The surface this binder covers is made of helices and neighbouring loops on a TNase-like domain-containing protein from Alphaproteobacteria. It includes two tryptophans, a tyrosine, several acidic residues and an arginine.

The target sequence is: MEGIPRIVDADTFVISLKTIRLHGVDAPEGDQLCRDRSSRSYRCGDMATRWLTEWIGDQPVRCEQRDMDRYGRVIGQCFVGEEDMNAALVYSGQAVAYRQYSGEYIAAENAARRARRGIWEGSFDMPWDWRRR

The binder is a 123-residue nanobody with three binding loops, CDR1 to CDR3. It starts as: QVQLQESGGGLVQAGGSLRVSCAASGRFASIYTMAWFRQAPGKEREFLAAMRPGGRTKYGDSVRGRFTISRDYAKNSVDLQLDGLRPEDTAVYYCAAGLTPILSFSEDSVEYWGQGTQVTVSS

The predicted pose of the binder on its target:
């Protein structure tokens, strides 16, 4: 499927009335707080969403369905042109690899962590841990 | 790590053309926005052009219409074609790479710099 997305957050958006969840990655929640390299709090879910919005710009997003969840969301690998959005988010430190569902973004996450990109510049709860609070 | 290697600089007559190339290597090099900057003696480094892996481009105002950024998939390189060269285009030309979205891309976005290649335009 392809279209101009309405961004919900950094791993969820709507194309043509279908809600799409990015396969194999997990972004910070919209209310989630992370700490930067100076231990100051910031809204890292909002920052990740802004990063993705700017990364897409005005271009269409194409998604390849990998699964569907129990809530009717398409679980997809998404692209702008030939650029893999799921990988770009993880490699840039705007999302983490969701190992429970896929190992394919672990190497990108390791690179982001070693380079201290995005959320890796400080400390944060994993998004799944944040959701359990 | 991403490593950047420029080539193709040299001496050219005013009005001439030159192509400079930047080869990027490293496991995740293909995710980076690639860019060209230049620095003339006594001046600040100037943004010339950038290209995302998927081909979207951005140009600096001073070189719009004269310089063209392109990708060579066979060489895994990003090239800058320099046309209509003038003596004031004489500078060291630097390849750069960063992860910031292309519309916001600036010198502060650069994670990796090449060593630079000299372009000299004679009168």
């Amino acid at each position: 499927m392809e279209g101009i997305p309405r961004i919900v957050d950094a791993d969820t958006f709507v194309i043509s009335l279908k809600t799409i969840r990015l396969h194999g990655v997990d972004a910070p929640e919209g209310d989630q707080l992370c700490r930067d390299r100076s231990s100051r709090s910031y809204r890292c879910g909002d920052m990740a969403t802004r990063w993705l919005t700017e990364w897409i710009g005005d271009q269409p997003v194409r998604c390849e369905q990998r699964d569907m969840d129990r809530y009717g969301r398409v679980i997809g690998q998404c692209f702008v042109g030939e650029e893999d959005m799921n990988a770009a988010l993880v490699y840039s430190g705007q999302a983490v690899a969701y190992r429970q569902y896929s190992g394919e973004y672990i190497a990108a996450e390791n690179a982001a962590r070693r380079a201290r990109r995005g959320i890796w510049e400080g400390s944060f709860d994993m998004p799944w841990d944040w959701r359990r609070r | 790590q991403v490593q950047l290697q420029e080539s193709g600089g040299g001496l050219v007559q005013a009005g001439g053309s030159l192509r400079v190339s930047c080869a990027a290597s490293g496991r995740f090099a293909s995710i980076y926005t690639m860019a060209w900057f230049r620095q003339a003696p006594g001046k600040e480094r100037e943004f010339l052009a950038a290209m995302r892996p998927g081909g979207r481009t951005k140009y600096g105002d001073s070189v719009r219409g004269r310089f063209t950024i392109s990708r060579d998939y066979a060489k895994n390189s990003v090239d800058l074609q320099l046309d209509g060269l003038r003596p004031e285009d004489t500078a060291v030309y630097y390849c750069a790479a960063g992860l910031t979205p292309i519309l916001s891309f600036s010198e502060d976005s650069v994670e990796y710099w090449g060593q630079g290649t000299q372009v000299t335009v004679s009168s």

Residues are numbered sequentially along each chain, without an antibody numbering scheme. All structures and outcomes here come from computational prediction rather than measurement. Each variant is made from, and compared with, the best design so far, called the incumbent.

Problem. Identify the impact of Phe28 to Val, in CDR1, on predicted binding strength.

Solution. Predicted binding strength decreases sharply. The binder's Phe28 rests against target Tyr91, Ala107, Ala108 and Ala111. With valine, no reliable bound arrangement emerges, perhaps because its short side chain cannot span that hydrophobic patch. Phe28 stays.

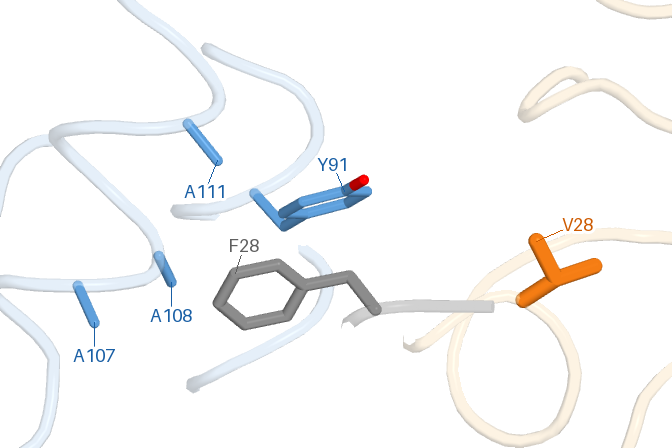
Phe28 to Val, overlaid on the earlier pose, with the old side chain gray, the new one orange, and target Tyr91, Ala107, Ala108 and Ala111 blue. Dashes in these pictures mark polar contacts in a single prediction; the discussion ignores those that don't recur across predictions.

Problem. Does the variant with Arg52 to Tyr in CDR2 and Glu111 to Tyr in CDR3 hold the target more tightly?

Solution. Seemingly not; its modelled grip loosens greatly. The binder's Arg52 lies against target Trp55 and forms a salt bridge with Glu83, while binder Glu111 pairs with target Arg117. Neutral tyrosines can form neither bridge, and the variant cannot be placed with confidence. Neither substitution can be blamed individually, and both are dropped.

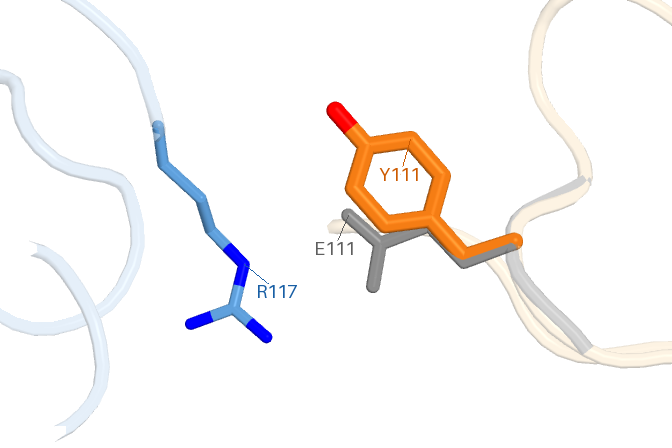
Glu111 to Tyr beside target Arg117, overlaid on the earlier pose.

Problem. Could Leu99 to Tyr, in CDR3, boost affinity for the target?

Solution. No, it is predicted to reduce binding. The binder's Leu99 nestles against target Tyr91 and Arg117. A larger, rigid ring may fit that space poorly, although the variant's placement is too uncertain to show it. Leucine is retained.

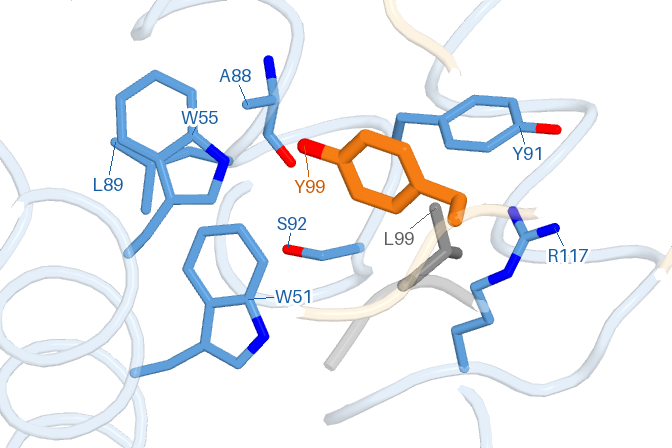
Leu99 to Tyr among target residues including Trp51, Trp55, Tyr91 and Arg117.

Problem. If you tried Leu99 to Arg, what outcome for binding would you anticipate?

Solution. A steep predicted decline. No dependable pose remains, but arginine would plausibly bring a positive charge close to target Arg117, where leucine offers a nonpolar surface. The starting design remains the incumbent.

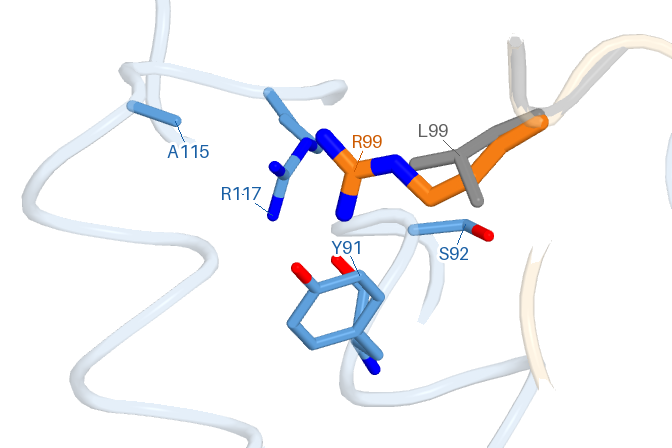
Leu99 to Arg, overlaid on the earlier pose, with target Tyr91, Ser92, Ala115 and Arg117.

Problem. Identify the impact of Ile31 to Thr, in CDR1, on binding strength.

Solution. Computed binding strength decreases greatly. The binder's Ile31 leans on target Tyr91. Threonine is smaller and more polar, so probably a poorer partner for that ring, and the variant finds no convincing position on the target. It is discarded.

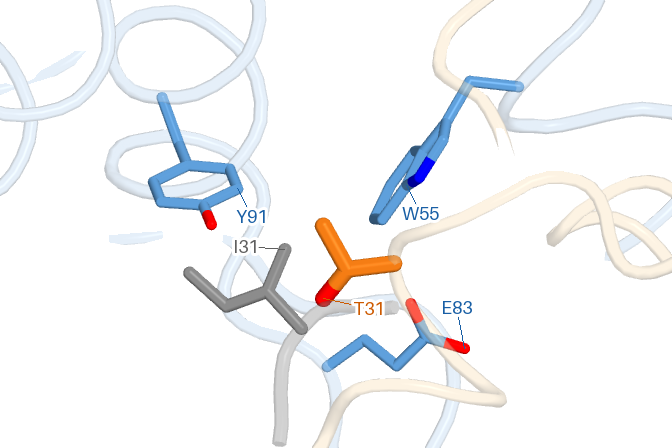
Ile31 to Thr with target Trp55, Glu83 and Tyr91.

Problem. Does the Ile31 to Phe variant hold on to the target more tightly?

Solution. Seemingly yes, according to the prediction. Phenylalanine keeps isoleucine's contact with target Tyr91 and also reaches Ala87. Together with the threonine result, this suggests that the site rewards a generous hydrophobic surface. The Phe31 variant becomes the incumbent.

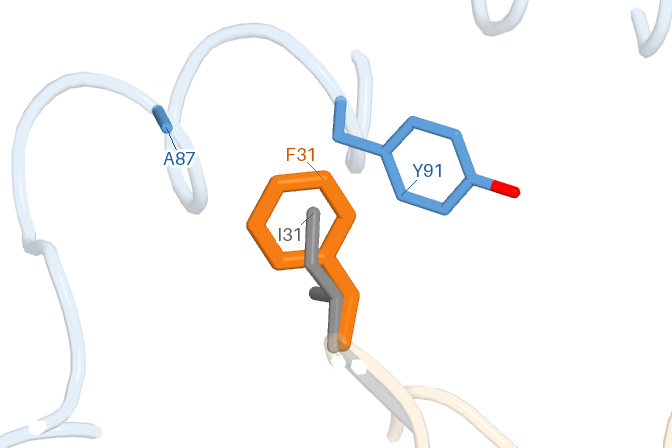
Ile31 to Phe with target Ala87 and Tyr91.

Problem. Could Phe28 to His boost the binder's affinity?

Solution. No, predicted binding stays about level. Histidine still meets target Tyr91 but gives up Ala107, Ala108 and Ala111. The pose shifts: binder Phe31 gains target Ala88, while binder Arg52 and Arg56 lose their respective contacts with target Glu83 and Gln59. A flat ring may preserve something that valine cannot, but the incumbent keeps Phe28.

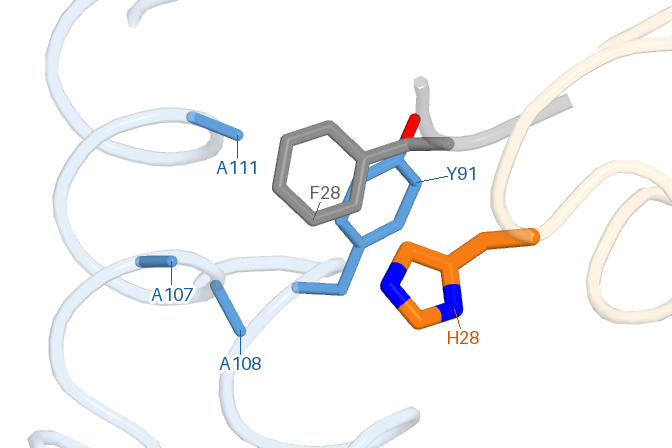
Phe28 to His with target Tyr91, Ala107, Ala108 and Ala111.

Problem. If you tried Ser30 to Gly, in CDR1, what would you anticipate?

Solution. A large decline in predicted binding. The binder's Ser30 has no consistent target contact, whereas Gly30 makes a backbone hydrogen bond to target Trp51 as the binder repositions. These contacts do not explain the loss; added loop flexibility is one possibility. The variant is set aside.

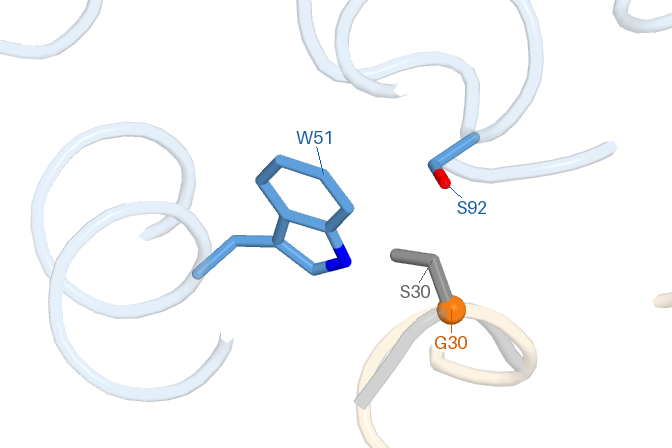
Ser30 to Gly with target Trp51 and Ser92, the old binder overlaid on the new pose.

Problem. Identify the impact of Glu111 to Leu on binding strength.

Solution. Modelled binding strength decreases sharply. Leucine cannot reproduce the salt bridge from binder Glu111 to target Arg117, and the complex becomes uncertain. This time position 111 changes alone, which supports the inference that its negative charge matters. Glu111 stays.

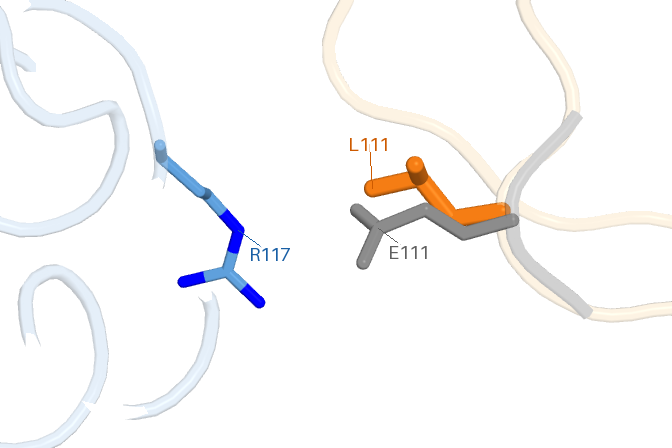
Glu111 to Leu beside target Arg117, overlaid on the earlier pose.

Problem. Does the variant with Arg52 to Leu and Arg56 to Ala, both in CDR2, hold on more tightly?

Solution. Seemingly not; its predicted grip loosens. In the incumbent, both arginines hydrogen-bond to the backbone of target Trp55. Arg52 also meets target Trp55 and forms a salt bridge with Glu83, while Arg56 lies against target Gln59. The replacements only graze the target. New contacts from binder Ser30, Phe31 and Leu99 to target Glu83, Ala88 and Trp51, respectively, apparently fail to compensate. The pair is dropped.

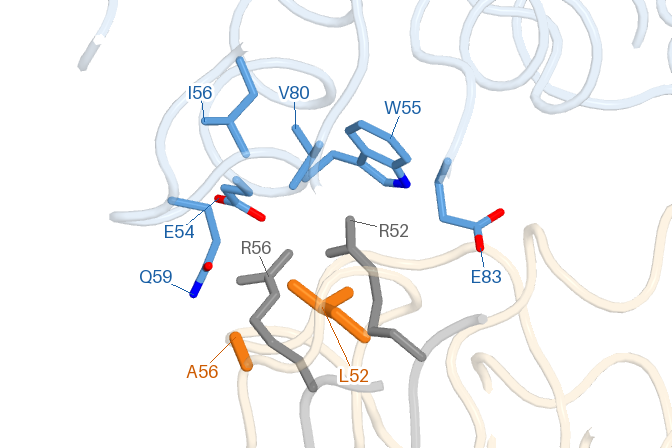
Arg52 to Leu and Arg56 to Ala, with target residues including Glu54, Trp55, Gln59 and Glu83.

Problem. Could Ser30 to Gly together with Arg52 to Ser boost affinity?

Solution. Yes, the pair is predicted to boost binding. Ser52 gives up arginine's salt bridge and only brushes target Glu54 and Trp55, while Gly30 skims target Glu83. The binder settles differently, with its Phe31 gaining a backbone hydrogen bond to target Trp55 and contacts with Glu83 and Ala88. Binder Phe28 leaves target Ala107 and Ala111, and binder Pro53 leaves target Glu83.

Since Gly30 alone fares badly, Ser52 makes the difference in that background, perhaps by making room for the new pose. Ser52 is untested on its own. Both substitutions enter the incumbent.

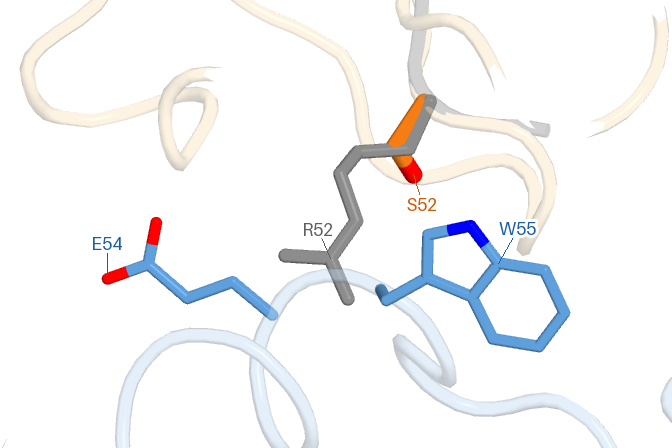
Arg52 to Ser with target Glu54 and Trp55, the old binder overlaid on the new pose.

Problem. If you tried Gly54 to Val in the binder's CDR2, what would you anticipate?

Solution. A steep decline in computed binding. The glycine's backbone hydrogen-bonds to target Gln59 and to the backbone of target Trp55. Valine trades those bonds for packing against target Trp55 and Val80, suggesting that its bulk holds the backbones apart. Binder Phe31 and Pro53 also lose contacts, although binder Ser104 gains a hydrogen bond to target Glu54. Glycine stays.

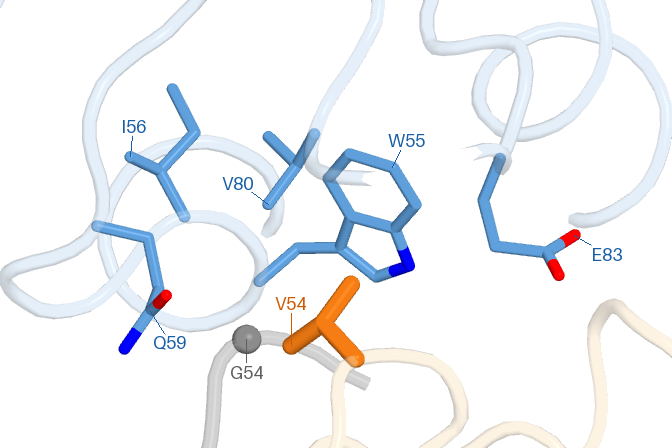
Gly54 to Val with target residues including Trp55, Gln59 and Val80.

Problem. Identify the impact of Tyr32 to Gly, in CDR1, on binding strength.

Solution. Expected binding strength decreases greatly. The binder's Tyr32 rests on target Tyr91 and hydrogen-bonds to both Tyr91 and Arg117. Glycine removes ring and hydroxyl together, probably explaining why no trustworthy pose remains. The incumbent stands.

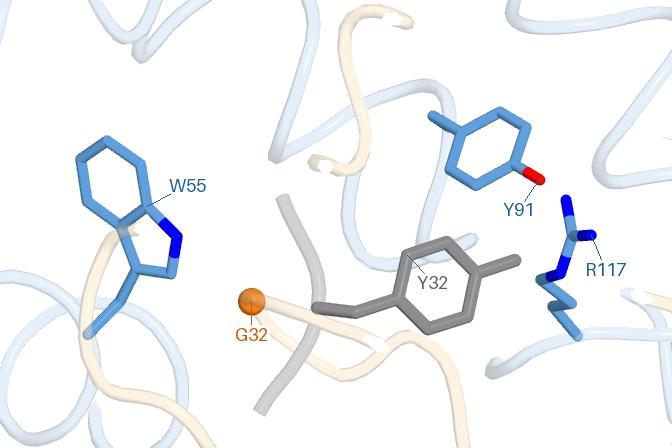
Tyr32 to Gly with target Trp55, Tyr91 and Arg117.

Problem. Does Phe28 to His, made in the present incumbent, give a tighter hold?

Solution. Seemingly yes; the modelled grip tightens. The binder's Phe28 now touches only target Tyr91 and Ala108, and histidine retains Tyr91. Binder Ser52 gains a hydrogen bond to the backbone of target Glu54, while binder Pro101 and Leu103 lose contacts with that glutamate. The same substitution may fare better than before because there is less alanine packing to surrender. His28 is carried forward.

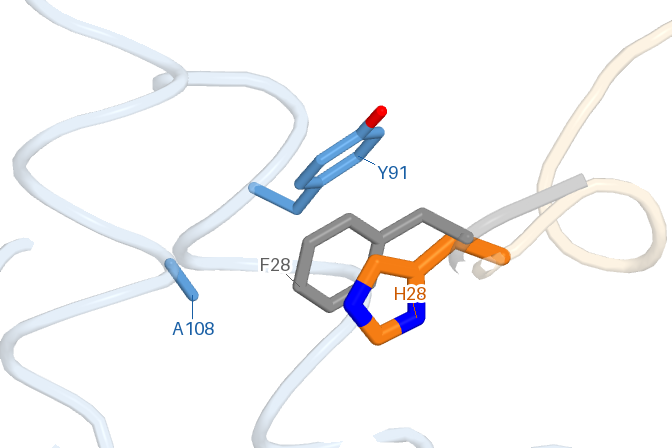
Phe28 to His with target Tyr91 and Ala108.

Problem. Could His28 to Thr together with Gly30 to Arg boost affinity?

Solution. No, the pair greatly reduces predicted binding. Thr28 keeps contact with target Tyr91 and adds a hydrogen bond to it. Arg30 forms a salt bridge with target Glu83, which binder Phe31 stops touching. These mostly attractive contacts do not account for the decline, and neither substitution is isolated. Both are discarded.

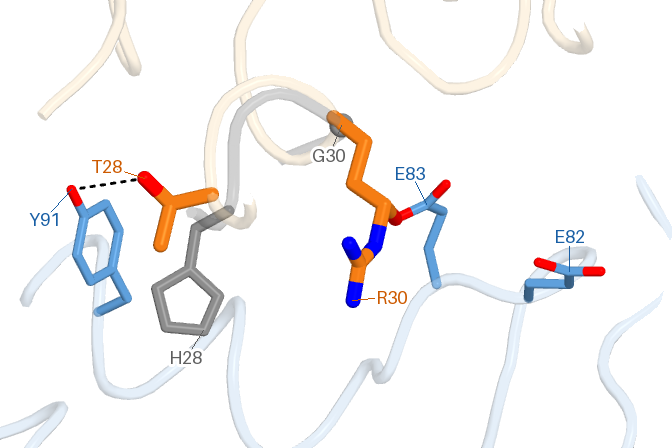
His28 to Thr and Gly30 to Arg with target Glu82, Glu83 and Tyr91.

Problem. If you tried Thr100 to Ala and Ile102 to Leu, both in CDR3, what would you anticipate?

Solution. An improvement in predicted binding. The binder's Thr100 has no lasting target contact, and Ala100 only just reaches target Trp51. Leu102 preserves isoleucine's backbone hydrogen bond to target Glu54 and adds packing against it, perhaps because branching farther from the backbone fits better. The credit belongs to the pair, and both are kept.

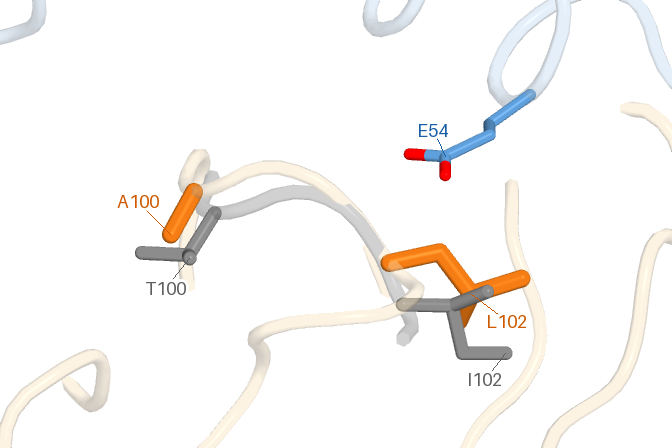
Thr100 to Ala and Ile102 to Leu with target Glu54.

Problem. Identify the impact of Pro101 to His, in CDR3, on binding strength.

Solution. Predicted binding strength decreases. The binder's Pro101 sits against target Met47 and Trp51; histidine touches both and adds Arg50. The contacts alone offer no explanation, but proline's rigidity may help shape the loop. Pro101 stays.

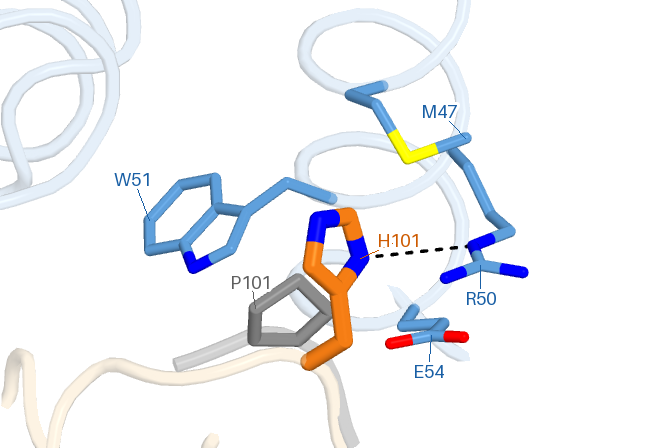
Pro101 to His with target Met47, Arg50, Trp51 and Glu54.

The best design overall carries Phe28 to His, Ser30 to Gly, Ile31 to Phe, Arg52 to Ser, Thr100 to Ala and Ile102 to Leu. It is predicted to bind far better than the starting design, with a confidently modelled interface.

Its sequence is: QVQLQESGGGLVQAGGSLRVSCAASGRHAGFYTMAWFRQAPGKEREFLAAMSPGGRTKYGDSVRGRFTISRDYAKNSVDLQLDGLRPEDTAVYYCAAGLAPLLSFSEDSVEYWGQGTQVTVSS

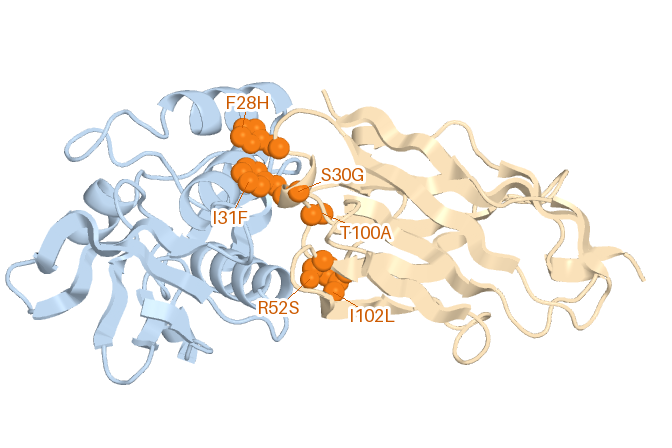
The final complex, with the target pale blue, the binder pale orange and side chains that differ from the start as orange spheres.

Against this target, the predictions favor surrounding its Tyr91 with rings and nonpolar side chains: histidine at binder position 28, phenylalanine at 31, a hydrogen-bonding tyrosine at 32 and leucine at 99. They also favor an acidic residue at binder position 111 to pair with target Arg117.

Along the target helix bearing Trp51, Glu54 and Trp55, they favor backbone hydrogen bonds, supplied by binder Phe31, Gly54, Leu99, Leu102 and Leu103. The preferred binder combines these with proline at 101, the small pair Gly30 and Ser52, and Ala100 alongside Leu102, while its Arg56 pairs with target Asp58.

In the binder, the predictions argue against valine at 28, shrinking 31 or 32, adding bulk at 54, placing a larger or charged residue at 99, removing the charge at 111, and introducing Gly30 while Arg52 remains. They favor judging each substitution in its current setting, since an extra contact does not guarantee better predicted binding.